The target is a type II toxin-antitoxin system death-on-curing family toxin from Fodinicurvata.

Target sequence: MSVNSYVWPHPQAVVDRLARFMEDHDEKLVVTSPDDLSAGFERARTYADYDPQATAALLSALVFEGIVTRHALLDGNKRLAWLAAMTFLVMNGIYLDAPEEDAYEAGMSVIRHETTVADLASFIERYSRPLVE

Starting binder sequence: GLTKKQKRDLEYFAEKIHDVDLADFDAIKSYLDKARVAVRATGDKKFIASFEKYAKMFENVKNSGLTLKKKVQVLNIVMTAVLTLLSDKIDAS

A model of the two together, with the target as the first chain:
């Protein structure tokens, strides 16, 4: 029954990286709700405490959903959600190698309530590869 | 755990890694190589192993056949993982 402990992204580190990217494109990252930002990052960690059988794919999908639905930024919530989800995967030895347009649509479909977080987890699992062989 | 010097050294490298041009692979390698000394000095085996895993990921991306644009995209994620690791260690001290 050995379940690997997952390593979790540091919220401020992820936010700072997105802010640097946005600044390079003359955009300013504005946190409109610090509490919602914190809650967005905690969603998947809380779920993992509840369900120790949760896969990395499911947990990364919950990272995405938790951040995007809390909408804690004025702009850039989708980008934050993907950066956080992909950072979670990389920290746990996994790289999401999906076509850009497919990843965009998979994320948008969840946002639009056309698919579930479980559907997003399936997408992530399909395109996940070990980062270090 | 960390000494005052160890914390200062890790903070320094976290700042350099945050600011580095992701297309400047030599600069990234230089900062990771120097940061390794500070990381190993902590004696924290799990922290060291995680750092070495991410440093290996950087080398794999650098040496891959990916386009420069794709390498930078992947390195943005890998370096975010390094920053998370360093920040967690610094905050725990």
């Amino acid at each position: 029954m050995s379940v690997n402990s997952y390593v979790w992204p540091h919220p401020q580190a992820v936010v700072d990286r997105l802010a640097r990217f946005m600044e390079d494109h003359d955009e300013k990252l504005v946190v409109t709700s610090p509490d919602d930002l914190s809650a967005g990052f905690e969603r998947a960690r809380t779920y993992a405490d509840y369900d120790p059988q949760a896969t990395a794919a499911l947990l990364s999908a919950l990272v995405f959903e938790g951040i995007v639905t809390r909408h804690a930024l004025l702009d850039g919530n989708k980008r934050l959600a993907w950066l956080a989800a992909m950072t979670f995967l990389v920290m746990n030895g996994i790289y999401l190698d999906a076509p850009e347009e497919d990843a965009y649509e998979a994320g948008m479909s969840v946002i639009r309530h056309e698919t579930t977080v479980a559907d997003l987890a399936s997408f992530i699992e399909r395109y996940s590869r070990p980062l270090v062989e | 755990g960390l000494t005052k010097k160890q914390k200062r050294d890790l903070e320094y490298f976290a700042e350099k890694i945050h600011d580095v041009d992701l297309a400047d692979f030599d600069a990234i390698k230089s900062y990771l190589d120097k940061a390794r000394v500070a990381v190993r000095a902590t004696g924290d085996k799990k922290f060291i192993a995680s750092f070495e895993k991410y440093a290996k990921m950087f080398e794999n991306v650098k040496n891959s056949g990916l386009t420069l644009k794709k390498k930078v995209q992947v390195l943005n994620i890998v370096m975010t993982a390094v920053l998370t690791l360093l920040s967690d260690k610094i905050d725990a001290s």

All structures and binding effects described here, however plausible, are computed predictions and have not been measured.

Trial 1 is A81R. Ala81, on binder helix 4, only grazes the target's Thr87, Val90 and Met91. This binder is predicted to bind far more weakly than the parent sequence, here the starting design. No reliable pose emerges, so there are no new contacts to read. A long, charged side chain probably cannot fit against this largely nonpolar patch.

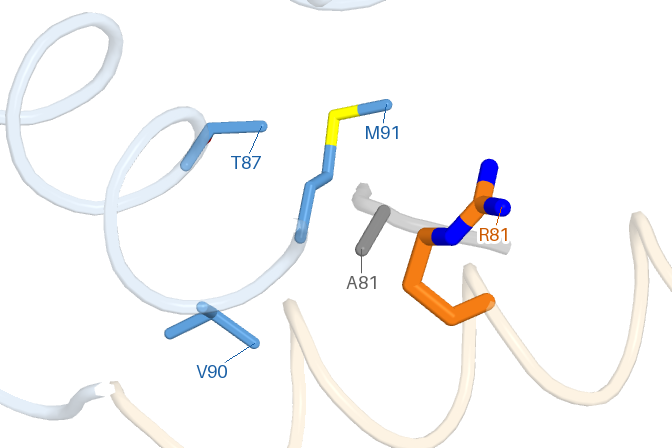
A81R beside the target's Thr87, Val90 and Met91, with the old side chain gray, the new one orange and target residues blue. Dashes in these pictures mark polar contacts in a single prediction; only those that persist from model to model count as bonds in the text.

Trial 2 is Y54F. Tyr54, on binder helix 3, rests against the target's Met91 and hydrogen-bonds to its backbone. The swap improves predicted affinity and enters the parent sequence. Phe54 lies against both Val90 and Met91 of the target. The binder's Lys53 loses its bond to the Met91 backbone, while its Ile17 gains a backbone hydrogen bond to target Arg17. Nonpolar packing seems sufficient here, with the hydroxyl dispensable.

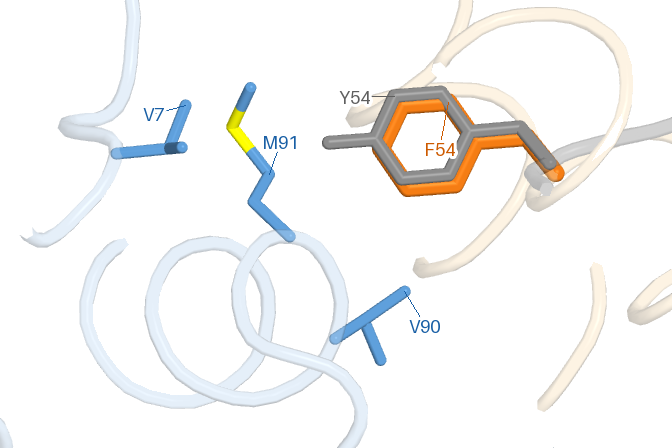
Y54F with the target's Val7, Val90 and Met91.

Trial 3 is L83F. The binder's Leu83, on helix 4, brushes the target's Ala13 and Arg17. Modelled binding places the variant below the parent sequence. Phe83 finds no lasting target contact, and although binder Thr80 gains a hydrogen bond to Arg17, binder His18 loses one to the backbone of target Asp16. The rigid ring may disturb its neighbors without adding useful packing.

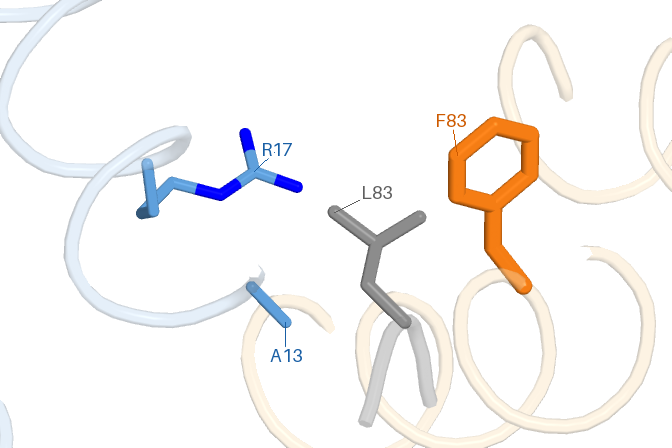
L83F with the target's Ala13 and Arg17.

Trial 4 is K70P. Lys70, early in binder helix 4, makes only glancing contact with the target's Tyr95 and Ala98. Carrying this swap, the binder is impaired in predicted binding. Pro70 has no persistent contact with the target. Proline gives up lysine's reach and charge and also restricts the backbone, any of which could account for the loss.

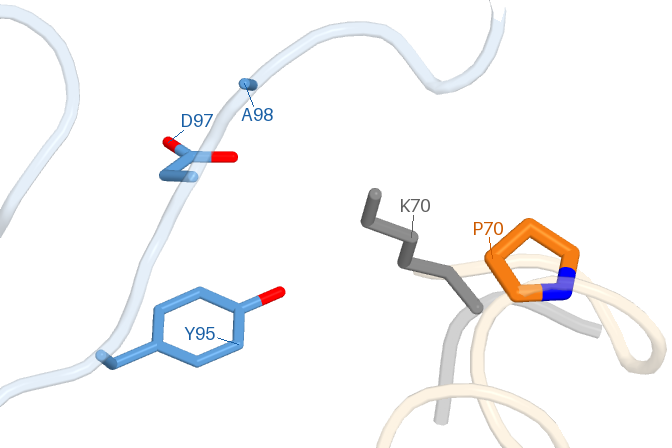
K70P with the target's Tyr95, Asp97 and Ala98.

Trial 5 is T84D. Thr84, on binder helix 4, sits against the target's Pro9, His10 and Met91 and hydrogen-bonds to the His10 backbone. This binder is expected to bind more weakly than the parent sequence. Asp84 keeps those contacts, reaches Ala13 and adds a hydrogen bond to His10, but binder Ile17 and His18 lose contacts with target Arg17 and Asp16. Partly burying a charge beside proline and methionine may cost more than the added bond returns.

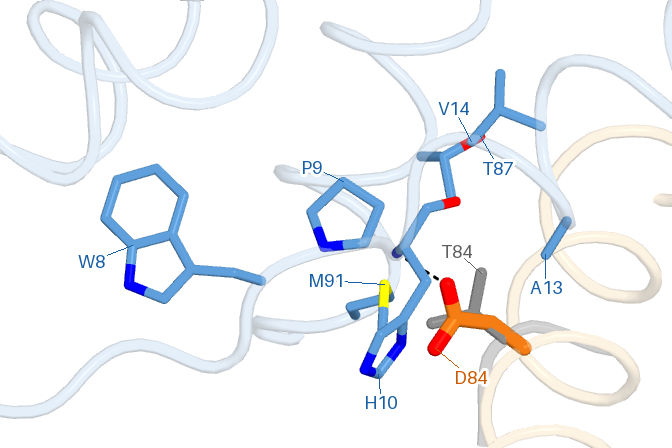
T84D with the target's Pro9, His10, Ala13 and Met91.

Trial 6 is V74A. Val74, on binder helix 4, leans on Tyr95 in a target strand. The swap leaves predicted affinity about as it is, and the parent sequence stands. Ala74 no longer holds a target contact. Elsewhere, binder Met57 picks up target Val90 and binder Lys56 lets go of target Val132. The valine's packing apparently contributes little, or is offset by these adjustments.

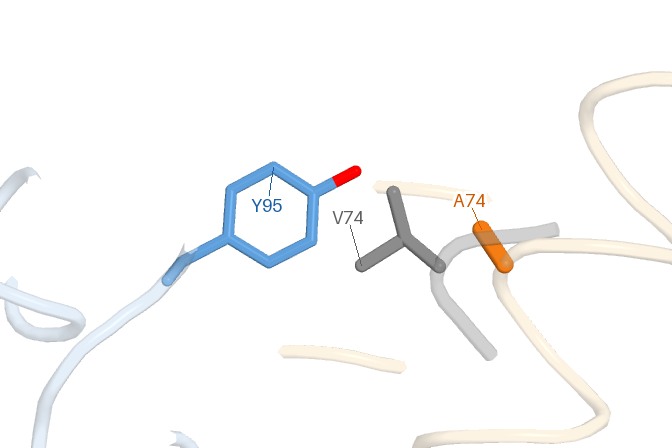
V74A with the target's Tyr95.

Trial 7 is T84I, again replacing the binder threonine that touches the target's Pro9, His10 and Met91 and bonds to the His10 backbone. Modelled binding puts it roughly level with the parent sequence, and it is not kept. Ile84 lies against Pro9, Ala13 and Met91 without the hydrogen bond. Binder Lys69 gains a salt bridge to target Glu100, while helix 1 loses contacts with target Asp16 and Arg20. These gains and losses may cancel, and the site seems to accept a nonpolar group more readily than a negative charge.

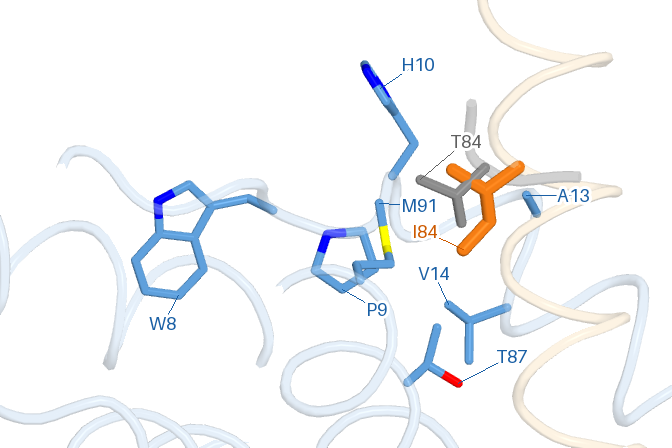
T84I with the target's Pro9, His10, Ala13 and Met91.

Trial 8 is A81L. In the current parent sequence, the binder's Ala81 nestles against target Val90. With this swap, the binder is severely impaired in predicted binding. Leu81 meets Met91 instead, and the pose shifts: contacts form with the target's Tyr95, Glu100 and Leu131, while binder Ile17 and His18 lose contacts with target Arg17 and Asp16. Since both leucine and arginine fare badly, the likely problem is size, with little room for more than a methyl group.

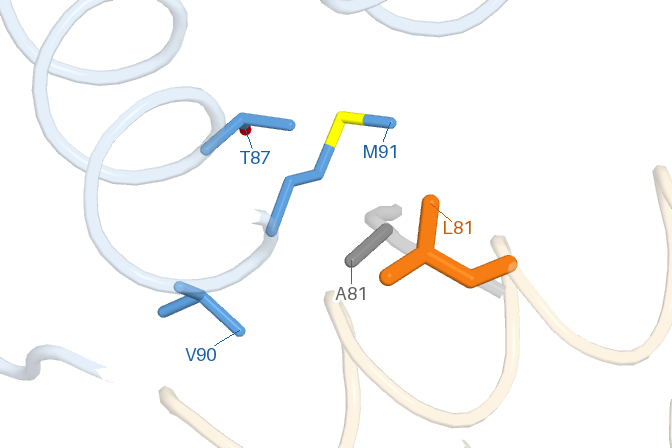
A81L with the target's Thr87, Val90 and Met91.

Trial 9 is T80H. Thr80, on binder helix 4, fits among the target's Val14, Arg17, Leu83 and Thr87. This binder is predicted to bind much more weakly than the parent sequence. His80 touches only Ala13 and Arg17, and binder Ile17 and His18 again lose contacts with target Arg17 and Asp16. The imidazole ring is probably too large for the recess that threonine fills.

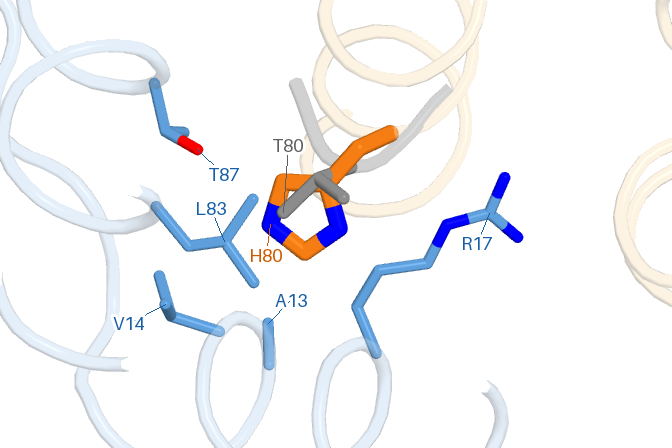
T80H with the target's Ala13, Val14, Arg17, Leu83 and Thr87.

Trial 10 is I77Y. Ile77, on binder helix 4, contacts Met86 and Val90 on a target helix. The swap greatly improves predicted affinity and joins Y54F in the parent sequence. Tyr77 keeps both contacts and extends to the target's Leu83. Binder Glu15 gains a salt bridge to target Arg20 and binder Lys53 regains the Met91 backbone, though a few contacts lapse, including that of Phe54 with Val90. This hydrophobic surface seems to have spare room that a broad aromatic ring covers better than isoleucine.

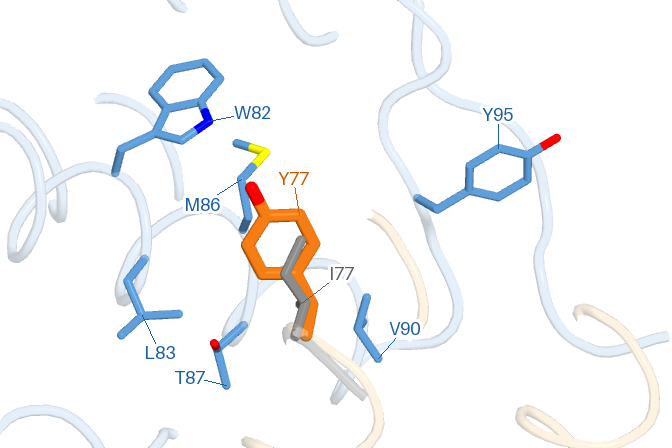
I77Y with the target's Trp82, Leu83, Met86 and Val90.

Trial 11 is K70W. The binder's Lys70 now hydrogen-bonds to the backbone of target Leu96 and Ala98 and lies along Asp97. Modelled binding places the variant far below the parent sequence. Trp70 rests on Asp97 and Ala98 but makes neither hydrogen bond. Backbone carbonyls and an acidic neighbor likely favor a flexible, positively charged side chain, which would also fit the earlier loss with proline.

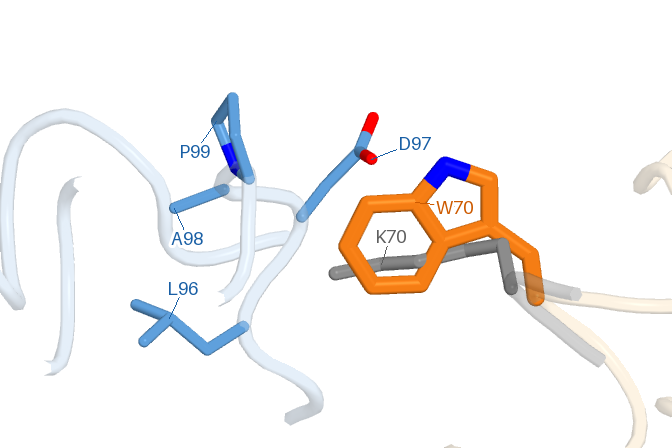
K70W with the target's Leu96, Asp97, Ala98 and Pro99.

Trial 12 is L66F. Leu66, in the binder loop before helix 4, touches the target's Tyr95. Carrying this swap, the binder is heavily impaired in predicted binding. Phe66 still touches Tyr95, but binder Glu15, His18 and Gln73 lose contacts with target Arg20, Arg17 and Glu100, respectively. The local contact does not explain the drop; the larger ring may alter how the binder sits.

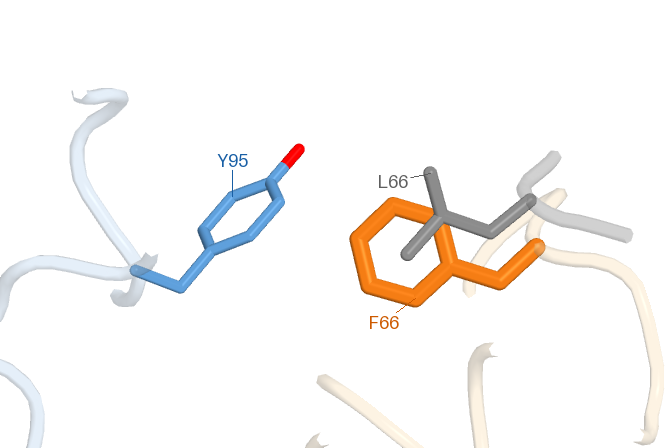
L66F with the target's Tyr95.

Trial 13 is T84S. The binder's Thr84 still contacts the target's Pro9, His10 and Met91, with its hydrogen bond to the His10 backbone. This binder is predicted to bind more strongly than the parent sequence, so the swap is carried forward. Ser84 keeps that bond and the Met91 contact but no longer packs against Pro9 or His10. Nearby, binder Thr80 gains target Val14 and loses a hydrogen bond to Arg17. Serine may offer the bond without aspartate's charge and let the helix settle more easily, although isoleucine's earlier tie shows that bulk is tolerated.

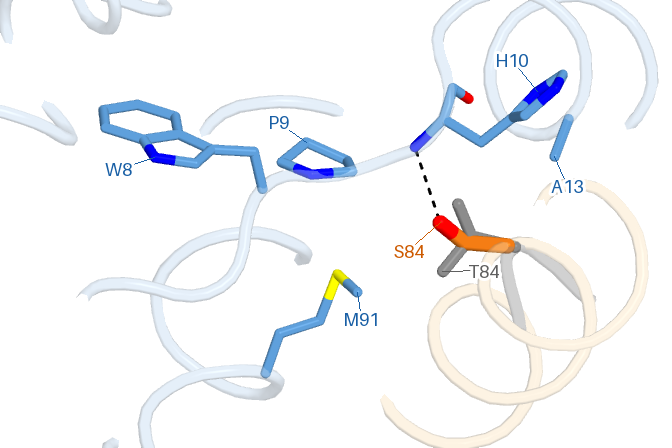
T84S with the target's Pro9, His10 and Met91.

Trial 14 is D24N. Asp24 lies in a binder loop and has no regular contact with the target. The swap leaves predicted affinity essentially unchanged and is not adopted. Asn24 also stays clear of the target, so removing this charge probably has little bearing on the interface.

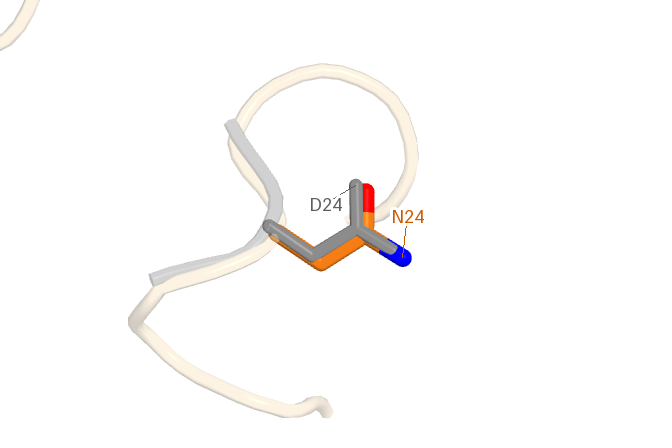
D24N, with no target residue near enough to be drawn.

Trial 15 is S87M. Ser87, on binder helix 4, sits against the target's His10. Modelled binding puts the variant below the parent sequence. Met87 reaches Gln12 and Ala13 as well as His10, and some neighboring contacts form, but binder Glu15 loses its salt bridge to target Arg20 and binder Leu66 leaves target Tyr95. The longer side chain may nudge the binder away from more valuable interactions.

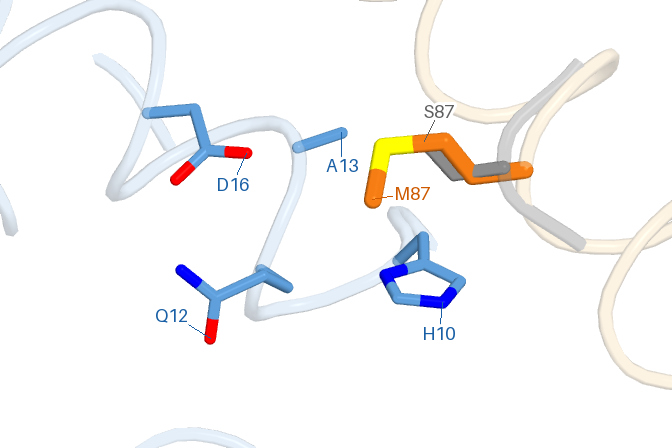
S87M with the target's His10, Gln12, Ala13 and Asp16.

Trial 16 is K53R. Lys53, on binder helix 3, hydrogen-bonds to the backbone of target Met91. With this swap, the binder is about unchanged in predicted binding, and lysine stays. Arg53 makes the same bond, suggesting that either long, positively charged donor can serve.

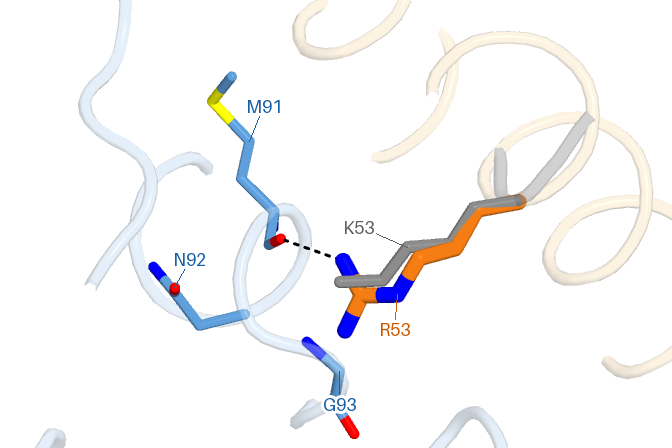
K53R with the target's Met91, Asn92 and Gly93.

Trial 17 is F54Y, which restores the binder's original tyrosine where Phe54 now rests on target Met91. This binder is expected to bind about as strongly as the parent sequence, which keeps Phe54. Tyr54 packs against Met91 without its original backbone hydrogen bond. The earlier advantage of phenylalanine thus seems to depend on context, and it is not evident with Tyr77 and Ser84 present.

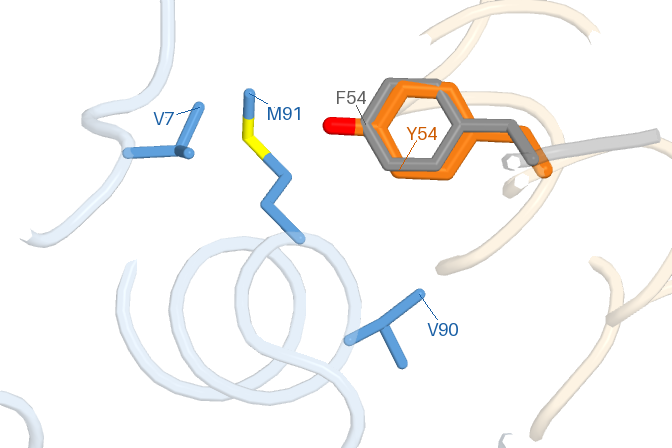
F54Y with the target's Val7, Val90 and Met91.

Trial 18 is M57A. Met57, on binder helix 3, spans the target's Val90, Leu131 and Val132. The swap leaves predicted affinity roughly where it is and is not retained. Ala57 touches only Leu131, so the methionine's wider packing appears to add little.

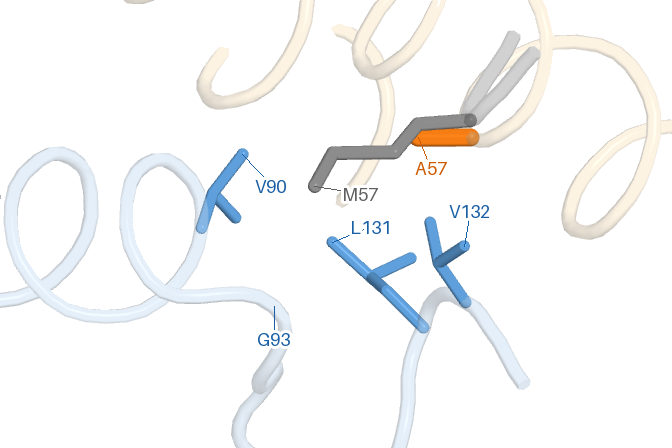
M57A with the target's Val90, Leu131 and Val132.

The best design overall carries Y54F/I77Y/T84S. Its interface is modelled with confidence, and it is predicted to bind far better than the starting design.

Final binder sequence: GLTKKQKRDLEYFAEKIHDVDLADFDAIKSYLDKARVAVRATGDKKFIASFEKFAKMFENVKNSGLTLKKKVQVLNYVMTAVLSLLSDKIDAS

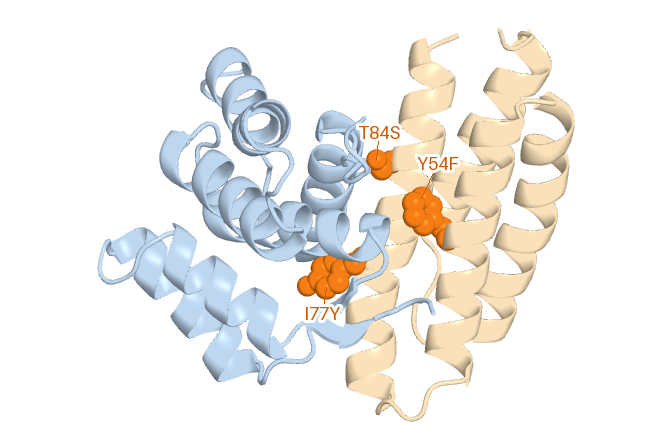
The whole final complex, with the target pale blue, the binder pale orange and the side chains that differ from the start as orange spheres.

The predictions favor a binder whose helix 4 fits closely against the target, with side-chain size matched to each site. Position 77 gives the largest gain, with tyrosine covering the target's Leu83, Met86 and Val90. Its neighbors do best small: threonine at 80 against target Val14, Arg17 and Thr87, alanine at 81 by Val90 and Met91, serine at 84 bonding to the His10 backbone, and serine at 87 beside His10.

Around this core, the models favor lysine at binder position 70, facing the target's Leu96 backbone and Asp97, and leucine at 66 against Tyr95. Near target Met91, either phenylalanine or tyrosine serves at 54 in the final design, as does lysine or arginine at 53. Binder Glu15, His18 and Asp19 engage target Arg17 and Arg20; they are not tested directly, but helix 1 contacts often lapse in the weaker variants. Binder positions 24, 57 and 74 tolerate the swaps tried.

The predictions disfavor bulk at binder positions 80, 81 and 87, phenylalanine at 66 or 83, a negative charge at 84, and proline or tryptophan at 70. Extra local contacts are no guarantee of better predicted binding, particularly when they come with losses elsewhere on the interface.